Biochemist: The target is a HicB family antitoxin from a Megasphaera type II toxin-antitoxin system: MKVSYPAIFYEEKIGNYTVFFPDFQQVTCGDDLADAEFMAKDCLSLLITIEKEDRHKIPKPTPIEDLDMHCIDSEDWEYVRAFVKMIEIDI

The starting antibody Fv, with heavy (HC) and light (LC) chains each numbered sequentially, is: VH: EVQLLESGGGLVQPGGSLRLSCAASGFSFSYYGLSWVRQAPGKGLEWVSSISGHWDRTYYADSVKGRFTISRDNSKNTLYLQMNSLRAEDTAVYYCARFFFFALLTSSGSDVWGQGTTVTVSS VL: QAVLTQPASLSASPGASASLTCTLRSGINVGSSMIYWYQQKPGSPPQYLLRYFSDFLKQQGSGVPSRFSGSKDASANAGILLISGLQSEDEADYYCMIWYNNQYVFGGGTKLTVL

Backbone model:
Amino acid sequence: MKVSYPAIFYEEKIGNYTVFFPDFQQVTCGDDLADAEFMAKDCLSLLITIEKEDRHKIPKPTPIEDLDMHCIDSEDWEYVRAFVKMIEIDI
Amino acid sequence: EVQLLESGGGLVQPGGSLRLSCAASGFSFSYYGLSWVRQAPGKGLEWVSSISGHWDRTYYADSVKGRFTISRDNSKNTLYLQMNSLRAEDTAVYYCARFFFFALLTSSGSDVWGQGTTVTVSS
Amino acid sequence: QAVLTQPASLSASPGASASLTCTLRSGINVGSSMIYWYQQKPGSPPQYLLRYFSDFLKQQGSGVPSRFSGSKDASANAGILLISGLQSEDEADYYCMIWYNNQYVFGGGTKLTVL
Repeated sequence: MKVSYPAIFYEEKIGNYTVFFPDFQQVTCGDDLADAEFMAKDCLSLLITIEKEDRHKIPKPTPIEDLDMHCIDSEDWEYVRAFVKMIEIDI
Repeated sequence: EVQLLESGGGLVQPGGSLRLSCAASGFSFSYYGLSWVRQAPGKGLEWVSSISGHWDRTYYADSVKGRFTISRDNSKNTLYLQMNSLRAEDTAVYYCARFFFFALLTSSGSDVWGQGTTVTVSS
Repeated sequence: QAVLTQPASLSASPGASASLTCTLRSGINVGSSMIYWYQQKPGSPPQYLLRYFSDFLKQQGSGVPSRFSGSKDASANAGILLISGLQSEDEADYYCMIWYNNQYVFGGGTKLTVL
């Protein structure tokens, strides 16, 4: 069974990434885009596993058009750009 | 009752080899990333190596790259650390730990540490 | 330069507050880092306390008292562990940790003495 959730990728000045999952309120990171995509898949797989082990309802994916790209911004956080990727895993 | 239990520590000469094991229970072993962390006598914590829960992606501290190999056997719920070309500075208590890559921790998903196994590298 | 720098020791009185700092190396932005905190008492494994990314993204460890809290000082490029209402059992070694360059990295640790 495949599941897919949006993740917001924040490109940092030195080329690394911060990746945020709005539906789970969790962040991961990567040294480059490929690493960040891998880390995002691993993070999502674990988030779903934890919710199932705790017997919690798994949140529904937020539509891309409803995302707030700035929901975790802080005054001193400067990133080059932000974009959304759908992260898909098999469960 | 999540548990991690290390074994395989001992006294070894410089240049020798040793394999540590970590037996895991009480969680969905194959889904979790696992790590080795060491602590030399009277010193702080030093991360050694991690393996992901999926695709068995491995990570190493620069101090052990090329000498240590992390692996897991999901059929036995066991994490391994193969240590080759041991040096005196590898002397430490080695902890098996379950870390998360930024995942939200809950009671079932909290960090878990073993009690450690001691490796002594001495002539 | 070490990736994470912590003062070697800190002393504070019972009932007071202790502010433990974890300074990131120049070139690593604390604003983009999830800061993990661990407590270790003599003869025991480390114990997870909490993690902090922002006021919107943080987590308290299971059973960890609310008098332990995380924050950041952006001007110092540092994560902060605040322990308020200090008790004698808070005397321990405290470590910060981040994920950086495909590695977990611990700070050198701070020995907190409660006098």

Structural biologist: The structures are predictions, and every binding outcome is inferred from them rather than measured.

Biochemist: What does HC S108R do?

Structural biologist: It ranks about level with the starting design, which remains the parent. This CDR-H3 serine hydrogen-bonds to target D54, while arginine forms salt bridges with target E53 and D54. The cost of pulling those charges out of water may offset their attraction.

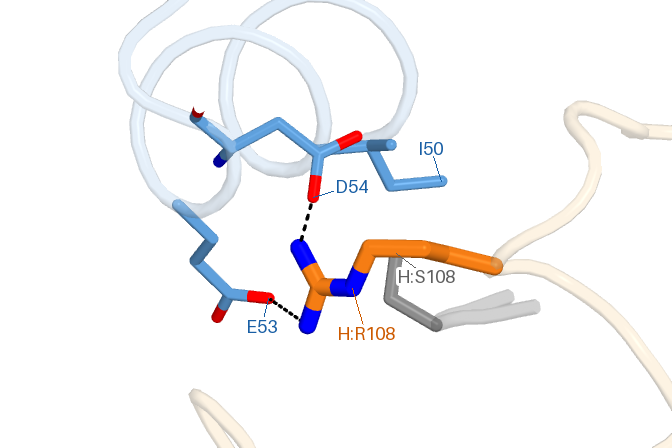
HC S108R near target I50, E53 and D54, with the old binder overlaid on the new pose, the old side chain gray, the new one orange and target residues blue. Throughout, dashed lines are the polar contacts of just the one model drawn; the text goes by what most predictions agree on, which may be fewer bonds.

Biochemist: And LC W99I, in CDR-L3?

Structural biologist: Predicted binding hardly changes, so tryptophan stays. Its ring rests against target C29 and M39, whereas isoleucine only grazes C29. Packing on target T28 and V27 also thins elsewhere, but a new hydrogen bond from LC N102 to target D35 may compensate.

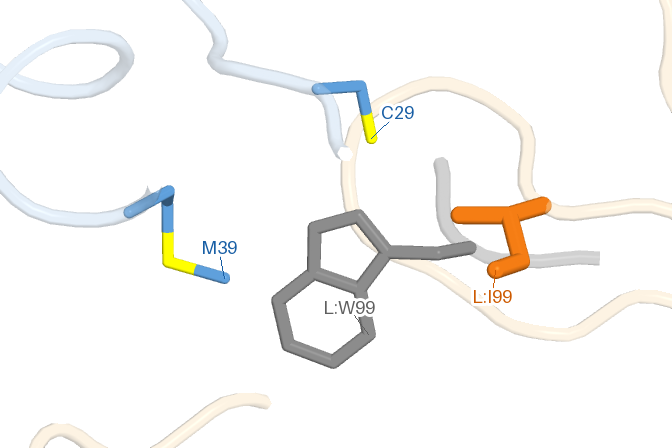
LC W99I beside target C29 and M39.

Biochemist: How does LC M34I fare?

Structural biologist: It is predicted to bind better and becomes the parent. The CDR-L1 methionine scarcely reaches target V27, on a strand, while isoleucine settles against it. HC L105 also gains a backbone hydrogen bond to target Q26. The stiffer, branched side chain probably fits this nonpolar spot more snugly.

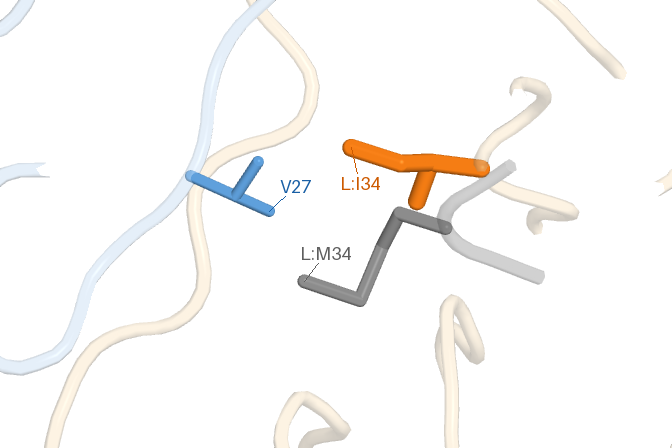
LC M34I beside target V27.

Biochemist: What about HC Y59K, in CDR-H2?

Structural biologist: The ranking is much the same, and the parent stands. Tyrosine's glancing contact with target F38 gives way to a salt bridge with target D35. Other contacts come and go, including the loss of that new bond to target Q26, so the changes may cancel.

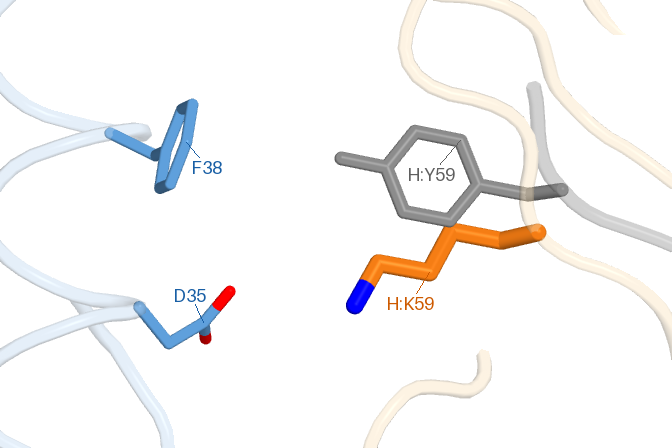
HC Y59K with target D35 and F38.

Biochemist: And nearby HC R57K?

Structural biologist: The modelled interaction holds steady, so arginine is retained. Either side chain lies against target F38, and in the mutant HC S52 joins in. Both long, basic residues seem able to do this job.

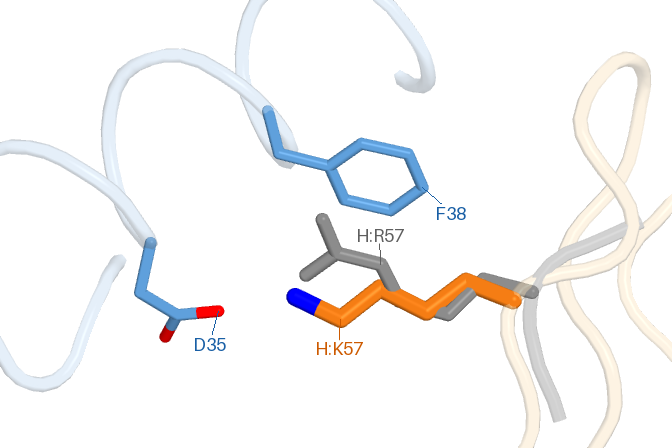
HC R57K with target D35 and F38.

Biochemist: What happens with HC F101H, in CDR-H3?

Structural biologist: This substitution is predicted to strengthen binding and is carried forward. Phenylalanine leans on target M39. Histidine keeps that contact, reaches target C43, and hydrogen-bonds to target T28 and D42, with a backbone bond to T28 as well. A ring with polar nitrogens apparently suits this mixed surface, where strand meets helix.

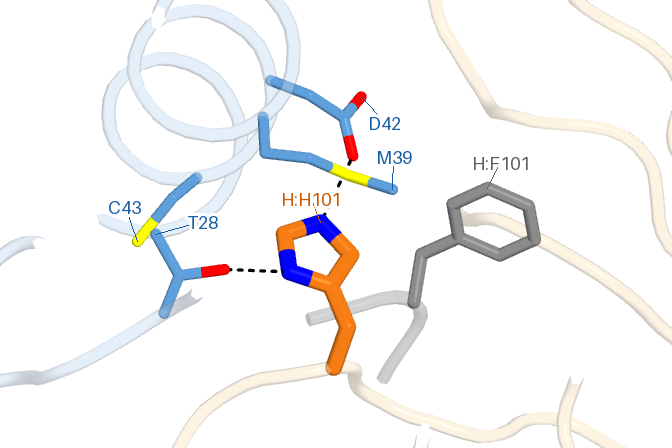
HC F101H among target T28, M39, D42 and C43, with the old binder overlaid on the new pose.

Biochemist: And HC T106I, in the same loop?

Structural biologist: It ranks lower and is set aside. In this parent, threonine has no consistent contact with the target, while isoleucine meets target I50. That added contact does not explain the decline.

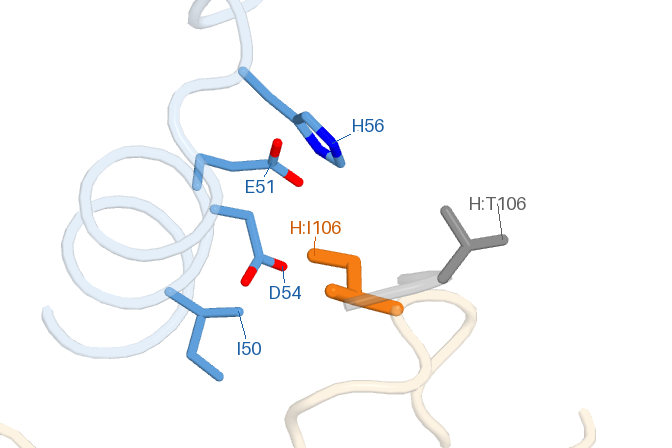
HC T106I near target I50, E51, D54 and H56.

Biochemist: What does LC W99E do?

Structural biologist: The modelled interaction gets weaker, so tryptophan stays. Glutamate gives up the packing against target C29 and only brushes target M39, and HC R57 loses a salt bridge to target D35. Since isoleucine is tolerated in an earlier parent despite little contact, I suspect the negative charge matters more than the missing ring.

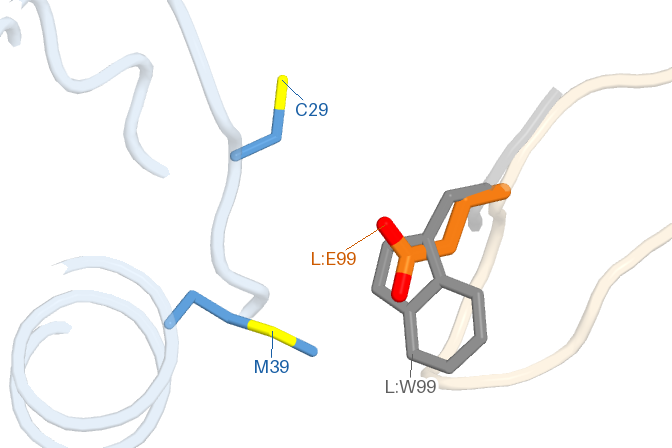
LC W99E beside target C29 and M39.

Biochemist: How about HC Y32I, in CDR-H1?

Structural biologist: That mutant is predicted to bind far worse and is dropped. Tyrosine lies along a target helix, touching L46, I50 and E53 and hydrogen-bonding to E53. Isoleucine touches target L46 and T49 but loses I50 and E53. Nonpolar bulk alone seems a poor replacement for the ring's reach and its hydroxyl.

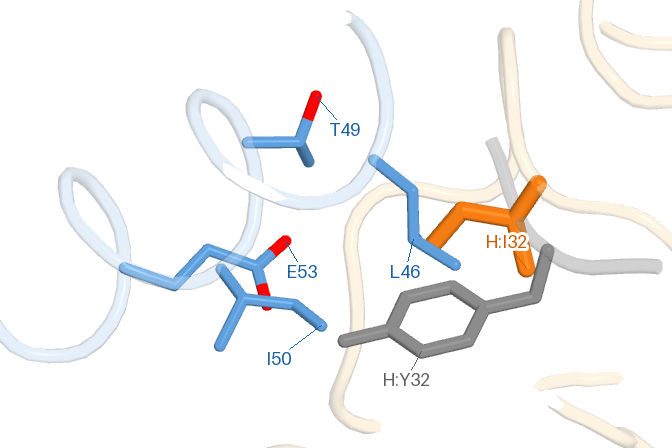
HC Y32I against target L46, T49, I50 and E53.

Biochemist: And HC H54Y, in CDR-H2?

Structural biologist: It ranks higher and becomes the parent. Histidine just skims target S45. Tyrosine fits against target K41 and D42 on the helix and I89 on a strand, and makes a backbone hydrogen bond to D42. Spanning the two elements plausibly outweighs the loss of contact between HC Y32 and target I50.

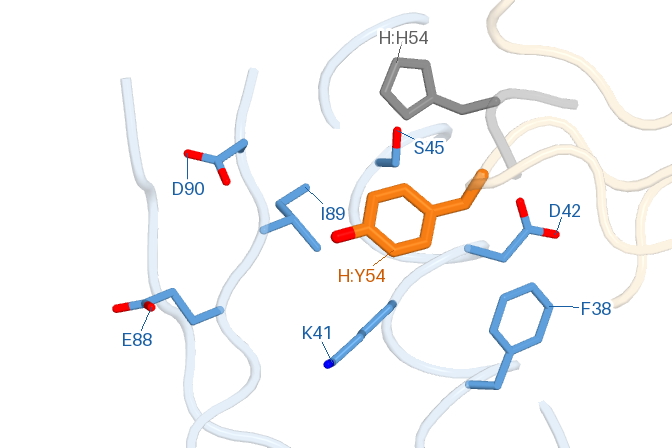
HC H54Y among target residues including K41, D42, S45 and I89.

Biochemist: What comes of HC F102S?

Structural biologist: It is predicted to weaken binding, so phenylalanine remains. This CDR-H3 ring nestles among target Q26, C43, L46, L47 and I50, a largely hydrophobic patch. Serine makes only faint contacts and probably leaves a gap. Next door, HC H101 also loses hydrogen bonds to target T28 and D42, suggesting that the ring helps position its neighbour.

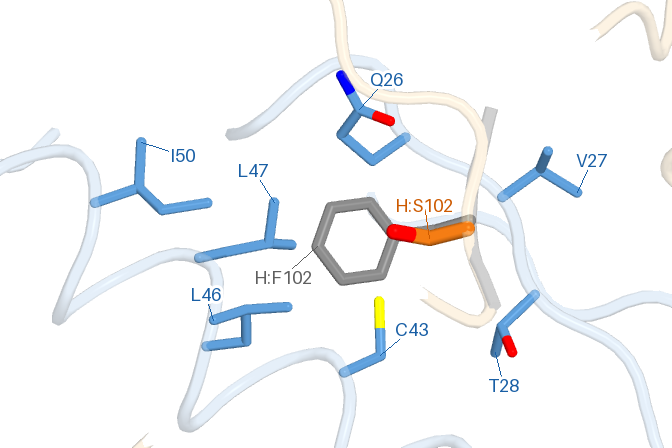
HC F102S among target residues including Q26, C43, L46, L47 and I50.

Biochemist: And HC Y32Q?

Structural biologist: It ranks far lower, leaving the parent unchanged. Glutamine hardly reaches target L46 and loses tyrosine's packing and hydrogen bond with target E53. HC Y31 changes partners, and HC H101 loses hydrogen bonds to target T28 and D42. Taken with isoleucine, this suggests that the position needs ring and polar tip together.

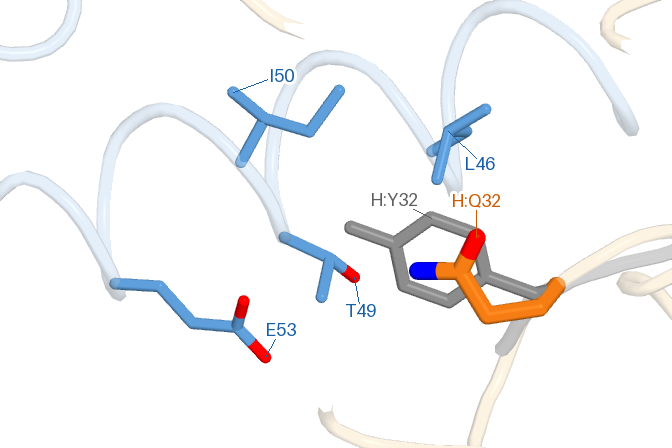
HC Y32Q against target L46, T49, I50 and E53.

Biochemist: What about LC I34R?

Structural biologist: The modelled interaction gets much weaker, and isoleucine is kept. Arginine still contacts target V27 and adds C29, but HC H101 loses its hydrogen bonds to target T28. A long, charged side chain may crowd a spot that accommodates methionine and prefers isoleucine.

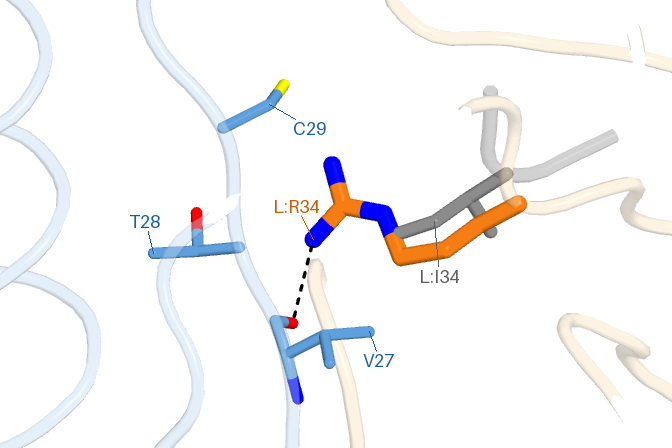
LC I34R beside target V27, T28 and C29.

Biochemist: How does LC G27V compare?

Structural biologist: It ranks about the same and is not taken up. With either residue, this CDR-L1 position only grazes target I14, so valine's extra bulk seems to find little use.

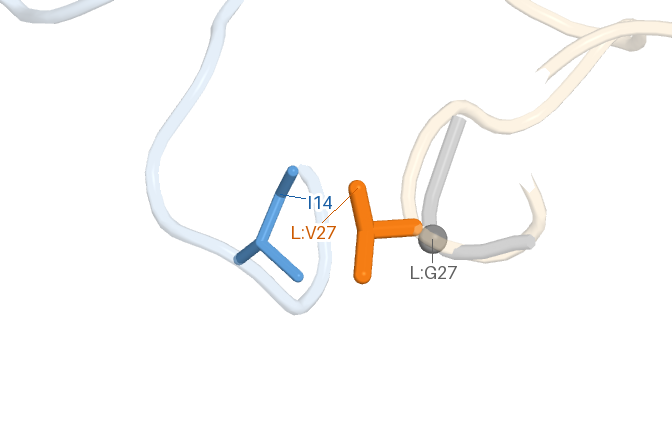
LC G27V near target I14.

Biochemist: And HC G53D, in CDR-H2?

Structural biologist: It is predicted to weaken binding sharply, so glycine stays. Glycine's backbone hydrogen bond to target D42 is replaced by a carboxylate close to that same acidic residue. HC H101 and F102 lose some packing too. Charge repulsion is the likely cause, though any side chain might be awkward here.

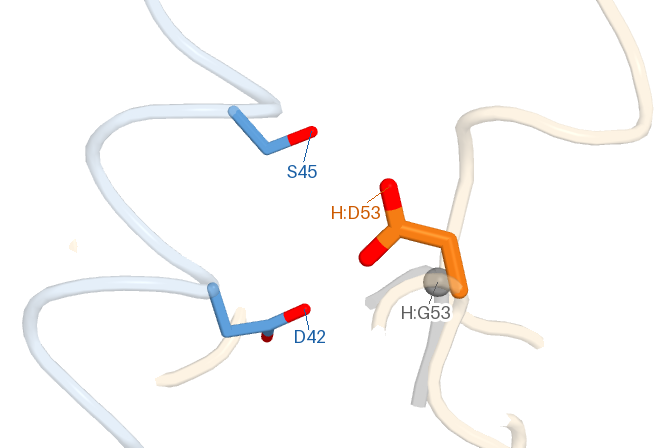
HC G53D near target D42 and S45.

Biochemist: What does HC W55E do?

Structural biologist: This mutant is predicted to bind better and becomes the parent. The CDR-H2 tryptophan rests on target F38, which glutamate scarcely touches. Elsewhere, LC S32 gains a hydrogen bond to target N16, but that bond also appears in the lower-ranked HC F102S mutant. The contacts offer no clear explanation for the gain.

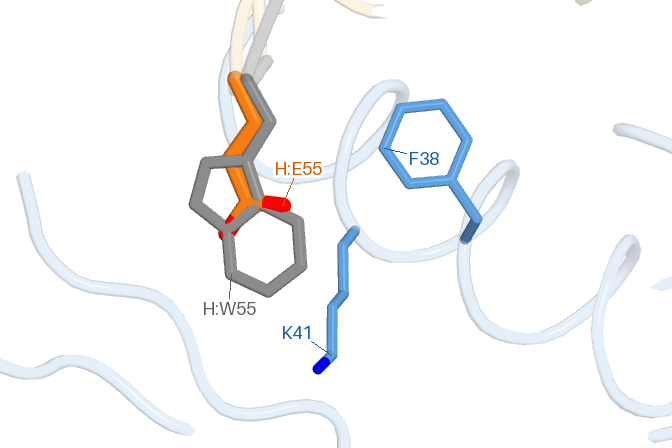
HC W55E near target F38 and K41.

Biochemist: Which design is best overall?

Structural biologist: The one carrying LC M34I + HC F101H + HC H54Y + HC W55E. It ranks far higher than the start, and its interface is predicted with confidence. Its sequence is: VH: EVQLLESGGGLVQPGGSLRLSCAASGFSFSYYGLSWVRQAPGKGLEWVSSISGYEDRTYYADSVKGRFTISRDNSKNTLYLQMNSLRAEDTAVYYCARFFHFALLTSSGSDVWGQGTTVTVSS VL: QAVLTQPASLSASPGASASLTCTLRSGINVGSSIIYWYQQKPGSPPQYLLRYFSDFLKQQGSGVPSRFSGSKDASANAGILLISGLQSEDEADYYCMIWYNNQYVFGGGTKLTVL

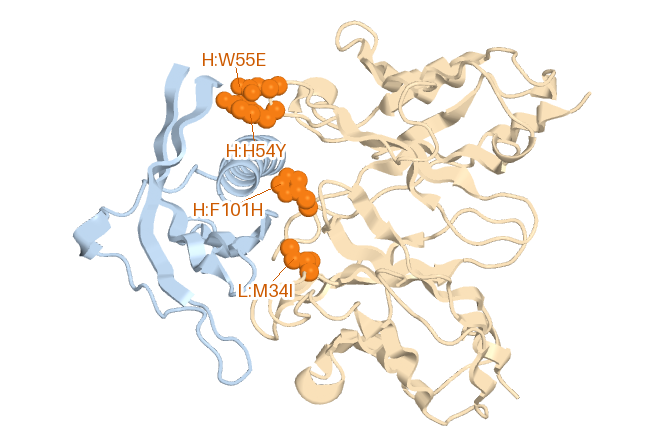
The whole final complex, with the target pale blue, the binder pale orange and side chains that differ from the start as orange spheres.

Biochemist: So what does this target want from a binder?

Structural biologist: The predictions favor a CDR-H3 that engages both the target strand around Q26 to T28 and the neighbouring helix. That means a hydrogen-bonding ring at HC 101 and a large hydrophobic one at HC 102, with HC A103 and L104 making backbone hydrogen bonds to the strand. Along the helix, they favor tyrosine at HC 32, for target L46 and E53, and at HC 54, bridging target K41 and D42 to I89. LC 34 does best with a branched, nonpolar residue against target V27. Glutamate is preferred to tryptophan at HC 55, and threonine to isoleucine at HC 106, for unclear reasons.

The predictions disfavor removing the rings at HC 32 or HC 102, placing arginine at LC 34, and putting an acid at HC 53 or LC 99. Extra salt bridges from HC 59 or HC 108 bring no clear benefit, so an added contact is not by itself a sign of a better design.